# Substitutions in a minibinder against a DciA family protein

The starting design was a helical minibinder of 84 residues, modelled against a DciA family protein from Streptomycetaceae, possibly a single domain of it.

Target sequence: MSLRTPEWFAPLDRWWLPAVGQDLARNVTPLGLDGQDRLHLTCSTRVWQIQTRLLEQPLTTRVNRCTPQTVAGIVAHVAGQR

Starting design: SDEEKVIDKIIKMLSKIASLATAPGGGPFKQYKELYKYIEKVEKFVTKELKKSKGNKKLQKLLKKIKKFLKKLKKEVKKELKKN

Here is the predicted structure of the unmutated complex.
Amino acid sequence: MSLRTPEWFAPLDRWWLPAVGQDLARNVTPLGLDGQDRLHLTCSTRVWQIQTRLLEQPLTTRVNRCTPQTVAGIVAHVAGQR
Amino acid sequence: SDEEKVIDKIIKMLSKIASLATAPGGGPFKQYKELYKYIEKVEKFVTKELKKSKGNKKLQKLLKKIKKFLKKLKKEVKKELKKN
């Protein structure tokens, strides 16, 4: 799997933190965009992964308010998994 | 604005649930009791917001999914509490 990190991606404190809040941002970290412009996330635990998946629509909406590129959705992984 | 406030609170409430659920191995009994009580608080909020969300199918769908998740999680926490 190949993920892209556009120029706007690196400063997570400018878009990720305002989009999702401090508690989620400490436990869920963006990895990059895939070929379908979905945002891949790594979650610290299974509970965070489940909750992030439940919140896909509102999180995607909030991310898109804070980024110059439209993200098509999210893909949530647990740290240490493929 | 009212929908956005509901979403904000849901994110905060679920974040606290996830934090409380992240106990060290062999997590303390007190933390599981706190988690159980907090899940119930979130369930009451979600049930209240479901009644208010008539006519907003997108929000209803989200709230129903969250309610199902909370029910499952509460069952797992109750199992852990009964082991003692």

Binder helix 1 lay across a largely helical site. At one end, its E4 and D8 formed salt bridges with target arginines, next to I7 and I11. Further along, L14 met target Q51 and L55, while S15, A18 and A21 sat around target D23, V47 and W48. From helix 3, F69 rested against target I50, Q51 and L54.

All structures and binding outcomes here were predicted by computer, and none was measured. Each variant was built on, and compared with, the best design up to that point, called the reference. Substitutions always refer to the binder.

## 1. I7N

Binder I7, in helix 1, lay against target P58 and R62. With asparagine there, the design was predicted to bind far worse, and the model could not place it reliably. A polar amide is probably a poor partner for a proline ring and the aliphatic stem of an arginine.

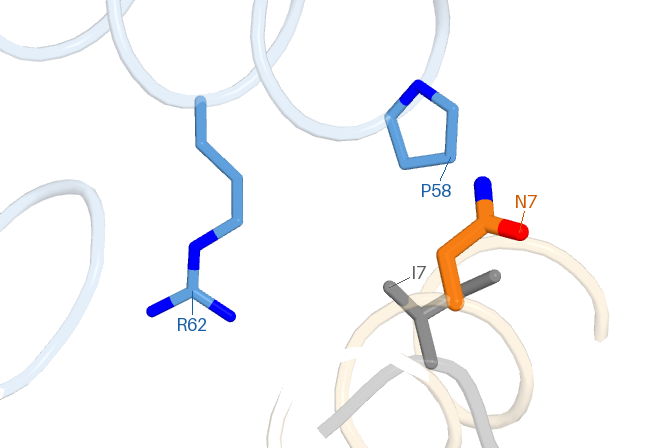
I7N beside target P58 and R62, with the old side chain in gray, the new one in orange and target residues in blue. The close-ups each come from a single predicted structure, whose polar contacts are dashed; some don't hold up in repeat predictions, and the text doesn't count them.

## 2. L14M + L62V + F69Y

Binder L14 touched target Q51 and L55, with a backbone hydrogen bond to Q51. In helix 3, L62 grazed target L54, L55 and P58, and F69 covered I50, Q51 and L54. Predicted binding was reduced.

M14 kept the leucine's contacts and V62 settled against P58, but Y69 no longer reached Q51. Binder E4 also lost its salt bridge to target R62. This variant alone could not show which substitution was responsible.

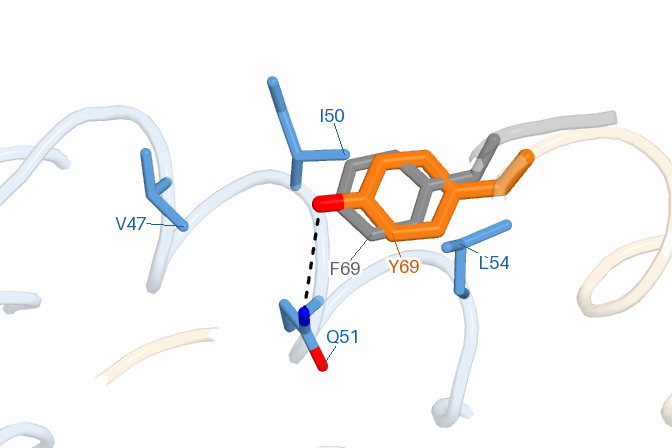
F69Y with target V47, I50, Q51 and L54.

## 3. L14M

Here only binder L14, the partner of target Q51 and L55, was replaced. Predicted affinity was lower. Methionine kept the Q51 contacts but lost L55, and the bridge from binder E4 to target R62 disappeared again, although binder T22 gained a hydrogen bond to target T45. Branched leucine may fill this spot better than flexible methionine, which could also account for variant 2.

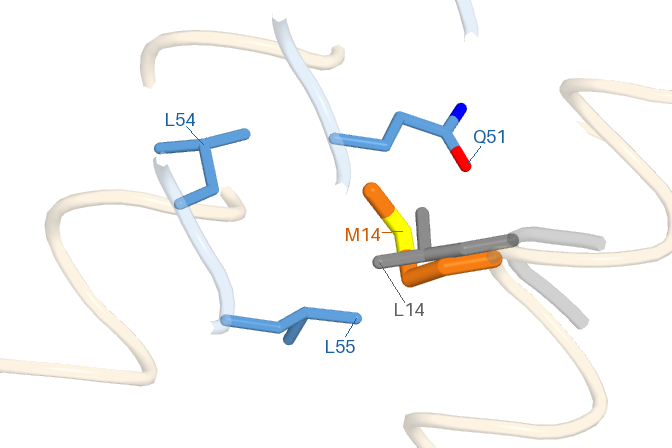
L14M with target Q51, L54 and L55.

## 4. E4R + D8E + S15G

Binder E4 formed salt bridges with target R62 and R65, D8 paired with R62, and S15 touched D23 and W48. The combination was predicted to be severely damaging, leaving no trustworthy model of the complex. Arginine at position 4 may have been repelled by the target's arginines, and glycine may have loosened helix 1, but these effects were not separated.

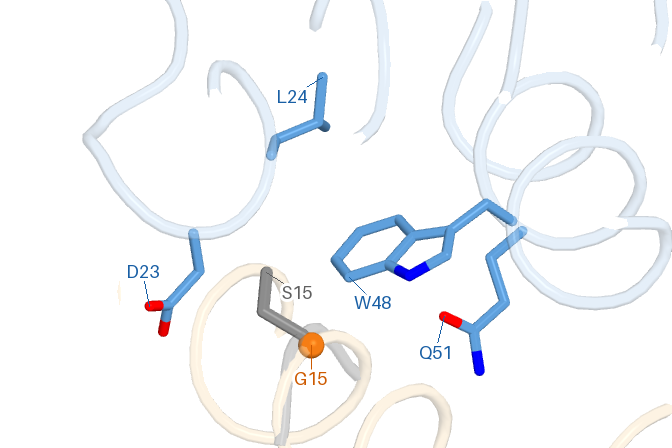
S15G with target D23, L24, W48 and Q51.

## 5. E4W + S15G + A18L

Binder E4 faced the target's arginine pair, while S15 and A18 both leaned on target W48. This variant was computed to be strongly unfavorable, and its placement was uncertain. Leucine may have crowded W48 just as glycine removed a neighboring contact, though any of the three substitutions could have contributed.

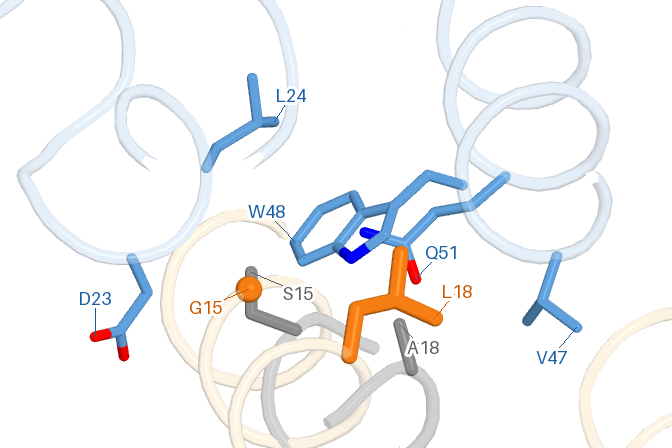
A18L and S15G with target D23, L24, V47, W48 and Q51.

## 6. A18G

The methyl group of binder A18 rested on target W48. Removing it improved predicted binding, and this variant became the reference. G18 made a backbone hydrogen bond to W48, and binder T22 gained a hydrogen bond to the same residue. Glycine usually costs helix stability, but here it probably allowed a closer approach to the tryptophan.

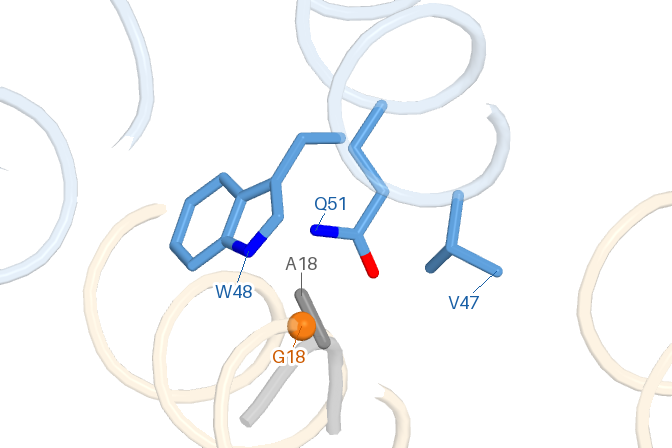
A18G with target V47, W48 and Q51.

## 7. S19A + K58R + K65R

Binder S19 brushed target N27 and W48, while K58 and K65 in helix 3 touched target Q57 and L54, respectively. Predicted binding was essentially unchanged, so the reference stayed. Both arginines kept the lysines' contacts, and A19 still skimmed W48, as might be expected of conservative changes at the rim of an interface.

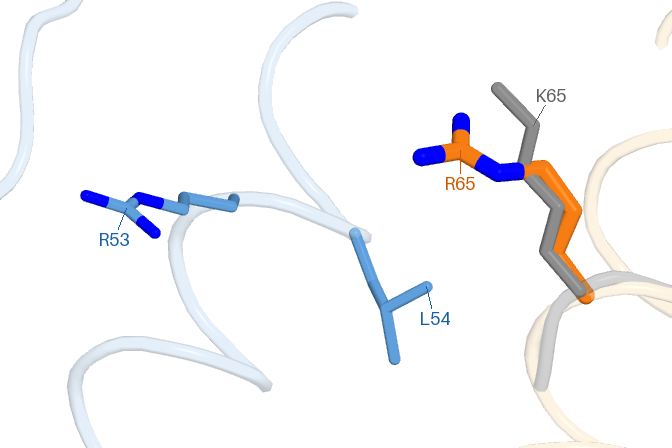
K65R with target R53 and L54.

## 8. G18K

Binder G18 was hydrogen-bonded through its backbone to target W48. Lysine made predicted affinity much lower, and no dependable binding arrangement emerged. Its long, positively charged side chain probably could not be accommodated so close to the tryptophan.

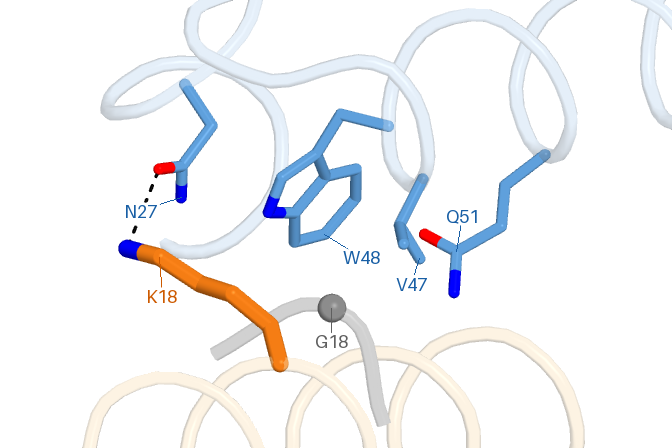
G18K with target N27, V47, W48 and Q51.

## 9. I10L + K65D + F69Y

Binder I10 made marginal contact with target L55, K65 lay against L54, and F69 covered I50, Q51 and L54. Together the substitutions were predicted to be advantageous, and all three were carried forward.

Y69 kept the phenylalanine's contacts and added a hydrogen bond to Q51. L10 had no persistent contact, and D65 only grazed L54. The new hydrogen bond, absent in variant 2, was a plausible source of the gain, but tyrosine was never tested alone.

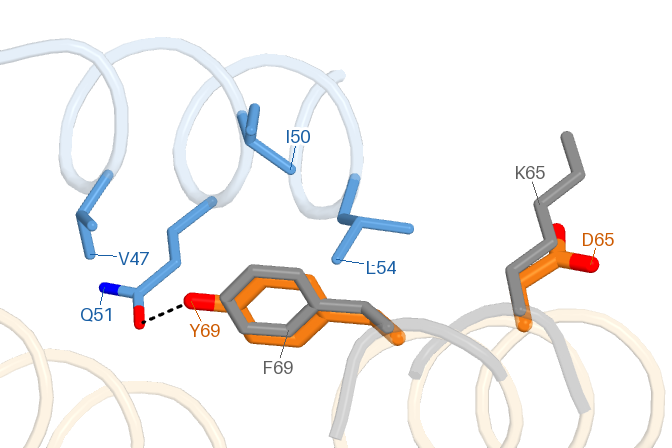
F69Y and K65D with target V47, I50, Q51 and L54.

## 10. S15Y + K58Y + Y69R

Binder S15 touched target W48, K58 touched Q57, and Y69 lay over I50, Q51 and L54. The design was predicted to bind much worse and could not be docked with confidence. Tyrosine may have been too bulky at position 15, or arginine a poor replacement for the ring at 69.

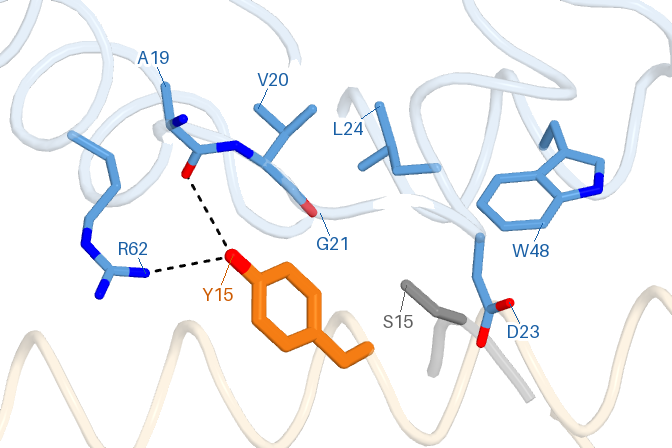
S15Y with target A19, V20, G21, D23, L24, W48 and R62.

## 11. Y69D

Binder Y69 covered target I50 and L54 and hydrogen-bonded to Q51. Aspartate alone sharply reduced predicted binding, and the model found no convincing complex. A short, charged side chain probably left this mostly nonpolar patch uncovered while being costly to bury.

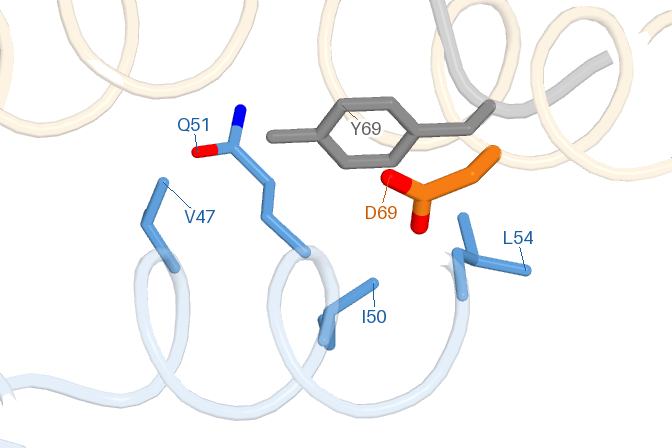
Y69D with target V47, I50, Q51 and L54.

## 12. G18D + S19I + K83A

Binder G18 bonded to target W48, S19 lightly contacted D23, N27 and W48, and K83 had no regular partner. The set was predicted to be tolerated, with about the same result as the reference, and was not kept.

D18 hydrogen-bonded to target T45 and touched V47 and W48, while I19 and A83 made no lasting contact. Along helix 1, binder E4 and I7 gained contacts as I11 and A21 lost theirs. Position 18 could thus take a short side chain in this setting, perhaps because it found a polar partner.

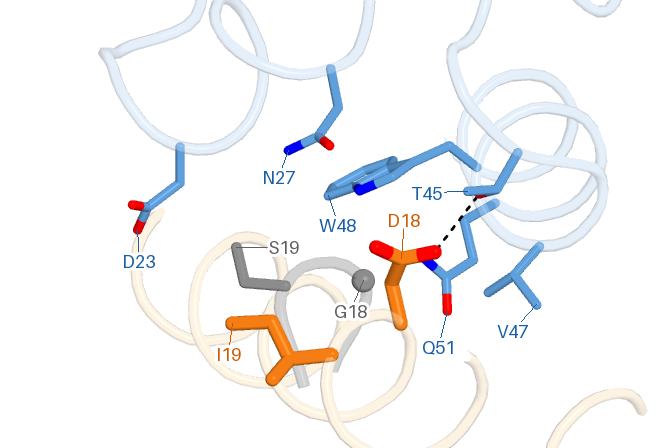
G18D and S19I with target D23, N27, T45, V47, W48 and Q51.

## 13. I17V

Binder I17 only just reached target Q51. Predicted affinity hardly moved with valine, and the reference was retained. V17 kept that faint contact, while binder I7 gained contact with target P58 and L14 lost its packing against Q51. The deleted methyl group seemed to matter little.

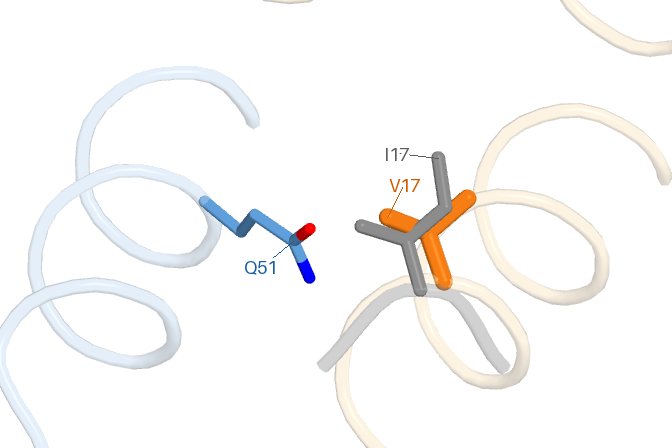
I17V with target Q51.

## 14. E4G + D8Y + Y69N

Binder E4 and D8 supplied the salt bridges to target R62 and R65, and Y69 covered I50, Q51 and L54. Replacing all three was computed to be highly unfavorable.

The binder shifted on the target. G4 merely brushed R65, Y8 had no consistent partner, and N69 hydrogen-bonded to the backbone of target R53. Binder I7, L14 and I17 gained contacts, while I11, L14 and S15 lost others. Removing both the acids and the ring probably left too little to hold the original alignment.

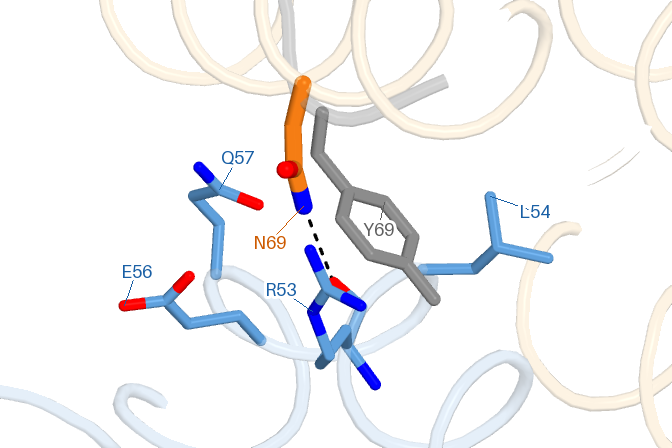
Y69N with target R53, L54, E56 and Q57, the old binder superimposed on the new position.

## 15. E4F

Binder E4 formed salt bridges with target R62 and R65. Phenylalanine left predicted binding about the same and was not adopted. F4 only skimmed R65, and binder I7 gained contact with target P58. The E4 bridges therefore appeared dispensable, at least with D8 still present, perhaps because exposed ion pairs contribute little in water.

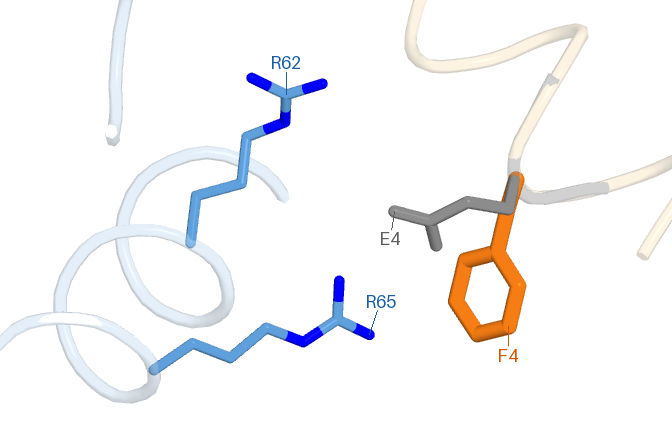
E4F with target R62 and R65.

## 16. E4P + G18N + L62D

Binder E4 paired with the target arginines, G18 bonded to target W48, and L62 sat at the fringe of target L54, L55 and P58. Predicted affinity was far lower, with no reliable placement. Proline may have disturbed helix 1, or aspartate may have put a charge among nonpolar residues. Since D18 had been tolerated, size alone was unlikely to rule out N18.

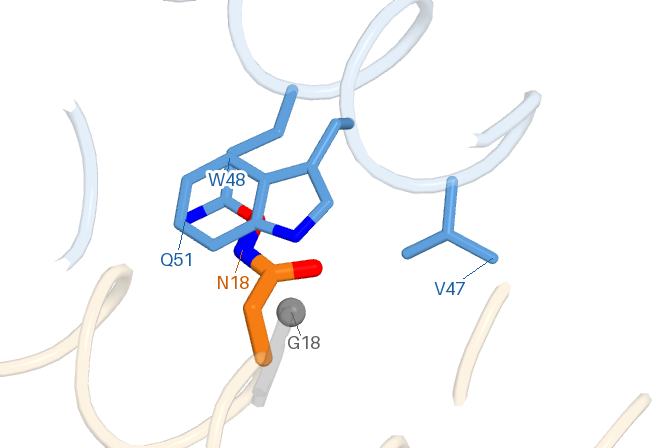
G18N with target V47, W48 and Q51.

## 17. S15N + S19I + K72E

Binder S15 touched target W48, S19 grazed D23, N27 and W48, and K72 had no stable contact. This variant was predicted to bind better and became the reference.

N15 reached both D23 and W48, and I19 rested against D23, while E72 stayed clear of the target. Binder I7 gained contact with target P58, and T22 lost its hydrogen bond to W48. Fuller coverage of D23 may explain the gain, although no substitution was isolated and I19 had made no such contact in variant 12.

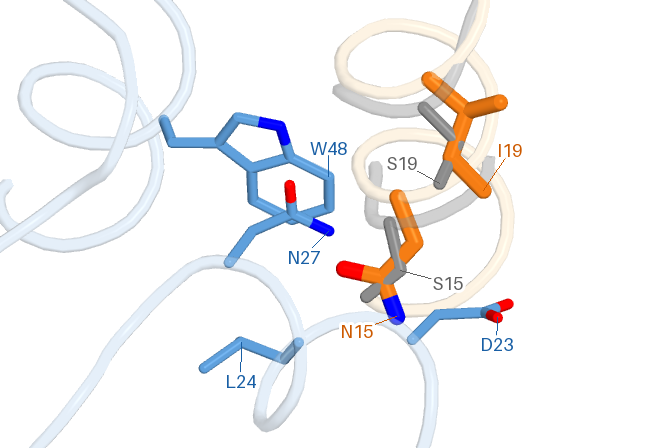
S15N and S19I with target D23, L24, N27 and W48.

## 18. A21I + I66E + L73V

Binder A21 sat against target V47, which L73 also brushed, and I66 had no regular target contact. The substitutions were predicted to be very damaging, and the model could not settle on a complex. Isoleucine may have crowded V47, or glutamate may have disrupted the binder's own helix packing; the contacts could not distinguish these explanations.

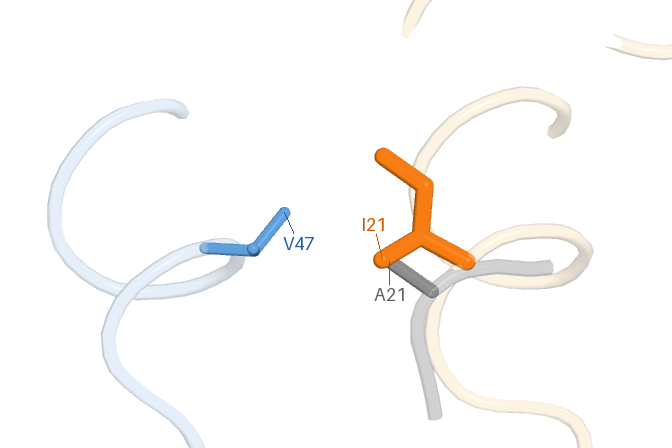
A21I with target V47.

## 19. E4Q + D8E + N15A

Binder E4 and D8 bridged to the target arginines, and N15 touched target D23 and W48. Predicted binding was reduced. Q4 and E8 made only glancing contact with R65 and R62, respectively, and A15 kept W48 but lost D23. Because E4 had been replaceable alone, the changes at 8 and 15, or the loss of all the salt bridges together, were likelier causes.

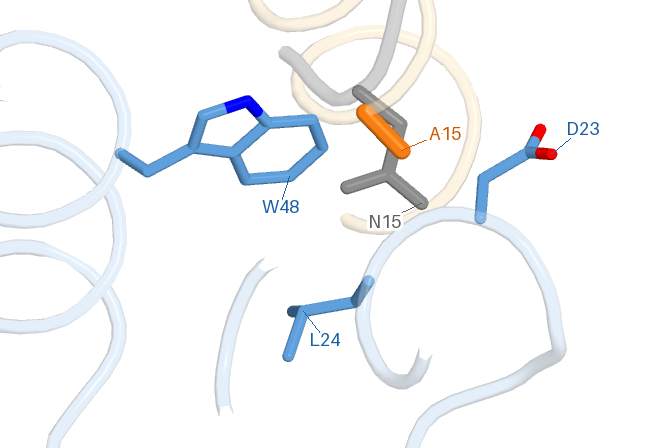
N15A with target D23, L24 and W48.

## The final design

Variant 17 was the best overall, with a confidently modelled interface and far better predicted binding than the start. It carried I10L + S15N + A18G + S19I + K65D + F69Y + K72E.

Final design: SDEEKVIDKLIKMLNKIGILATAPGGGPFKQYKELYKYIEKVEKFVTKELKKSKGNKKLQKLLKDIKKYLKELKKEVKKELKKN

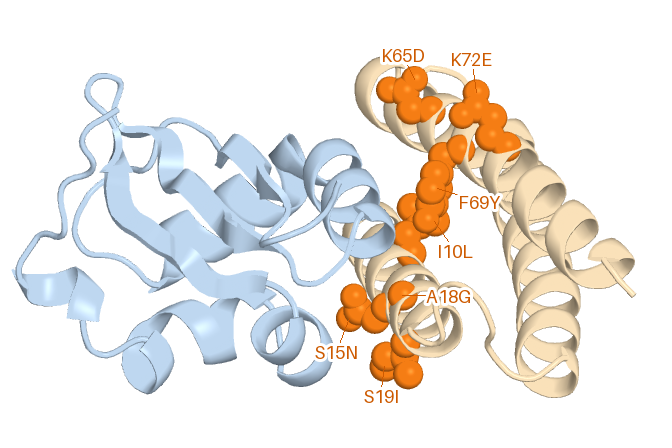
The final complex, with the target in pale blue, the binder in pale orange and side chains that differ from the start as orange spheres.

## What the predictions favor

The predictions favor a nonpolar strip on binder helix 1, with isoleucine at 7 against target P58 and leucine at 14 against Q51 and L55. I11 lay between them but was never varied. On helix 3, they favor an aromatic ring at 69 over target I50 and L54, with tyrosine able to hydrogen-bond to Q51. I7N, L14M and Y69D each lowered predicted binding on their own.

Near target W48, the predictions favor glycine at binder position 18; aspartate was tolerated in one combination, while lysine should be avoided. Less certainly, since the evidence came from combined substitutions, they favor N15 and I19 against target D23, a small residue at 21 beside V47, and aspartate at 8 opposite R62. Glycine and tyrosine at 15 appeared only in variants predicted to bind far worse. Binder positions 4 and 17, and conservative changes at 58 and 65, offered more freedom.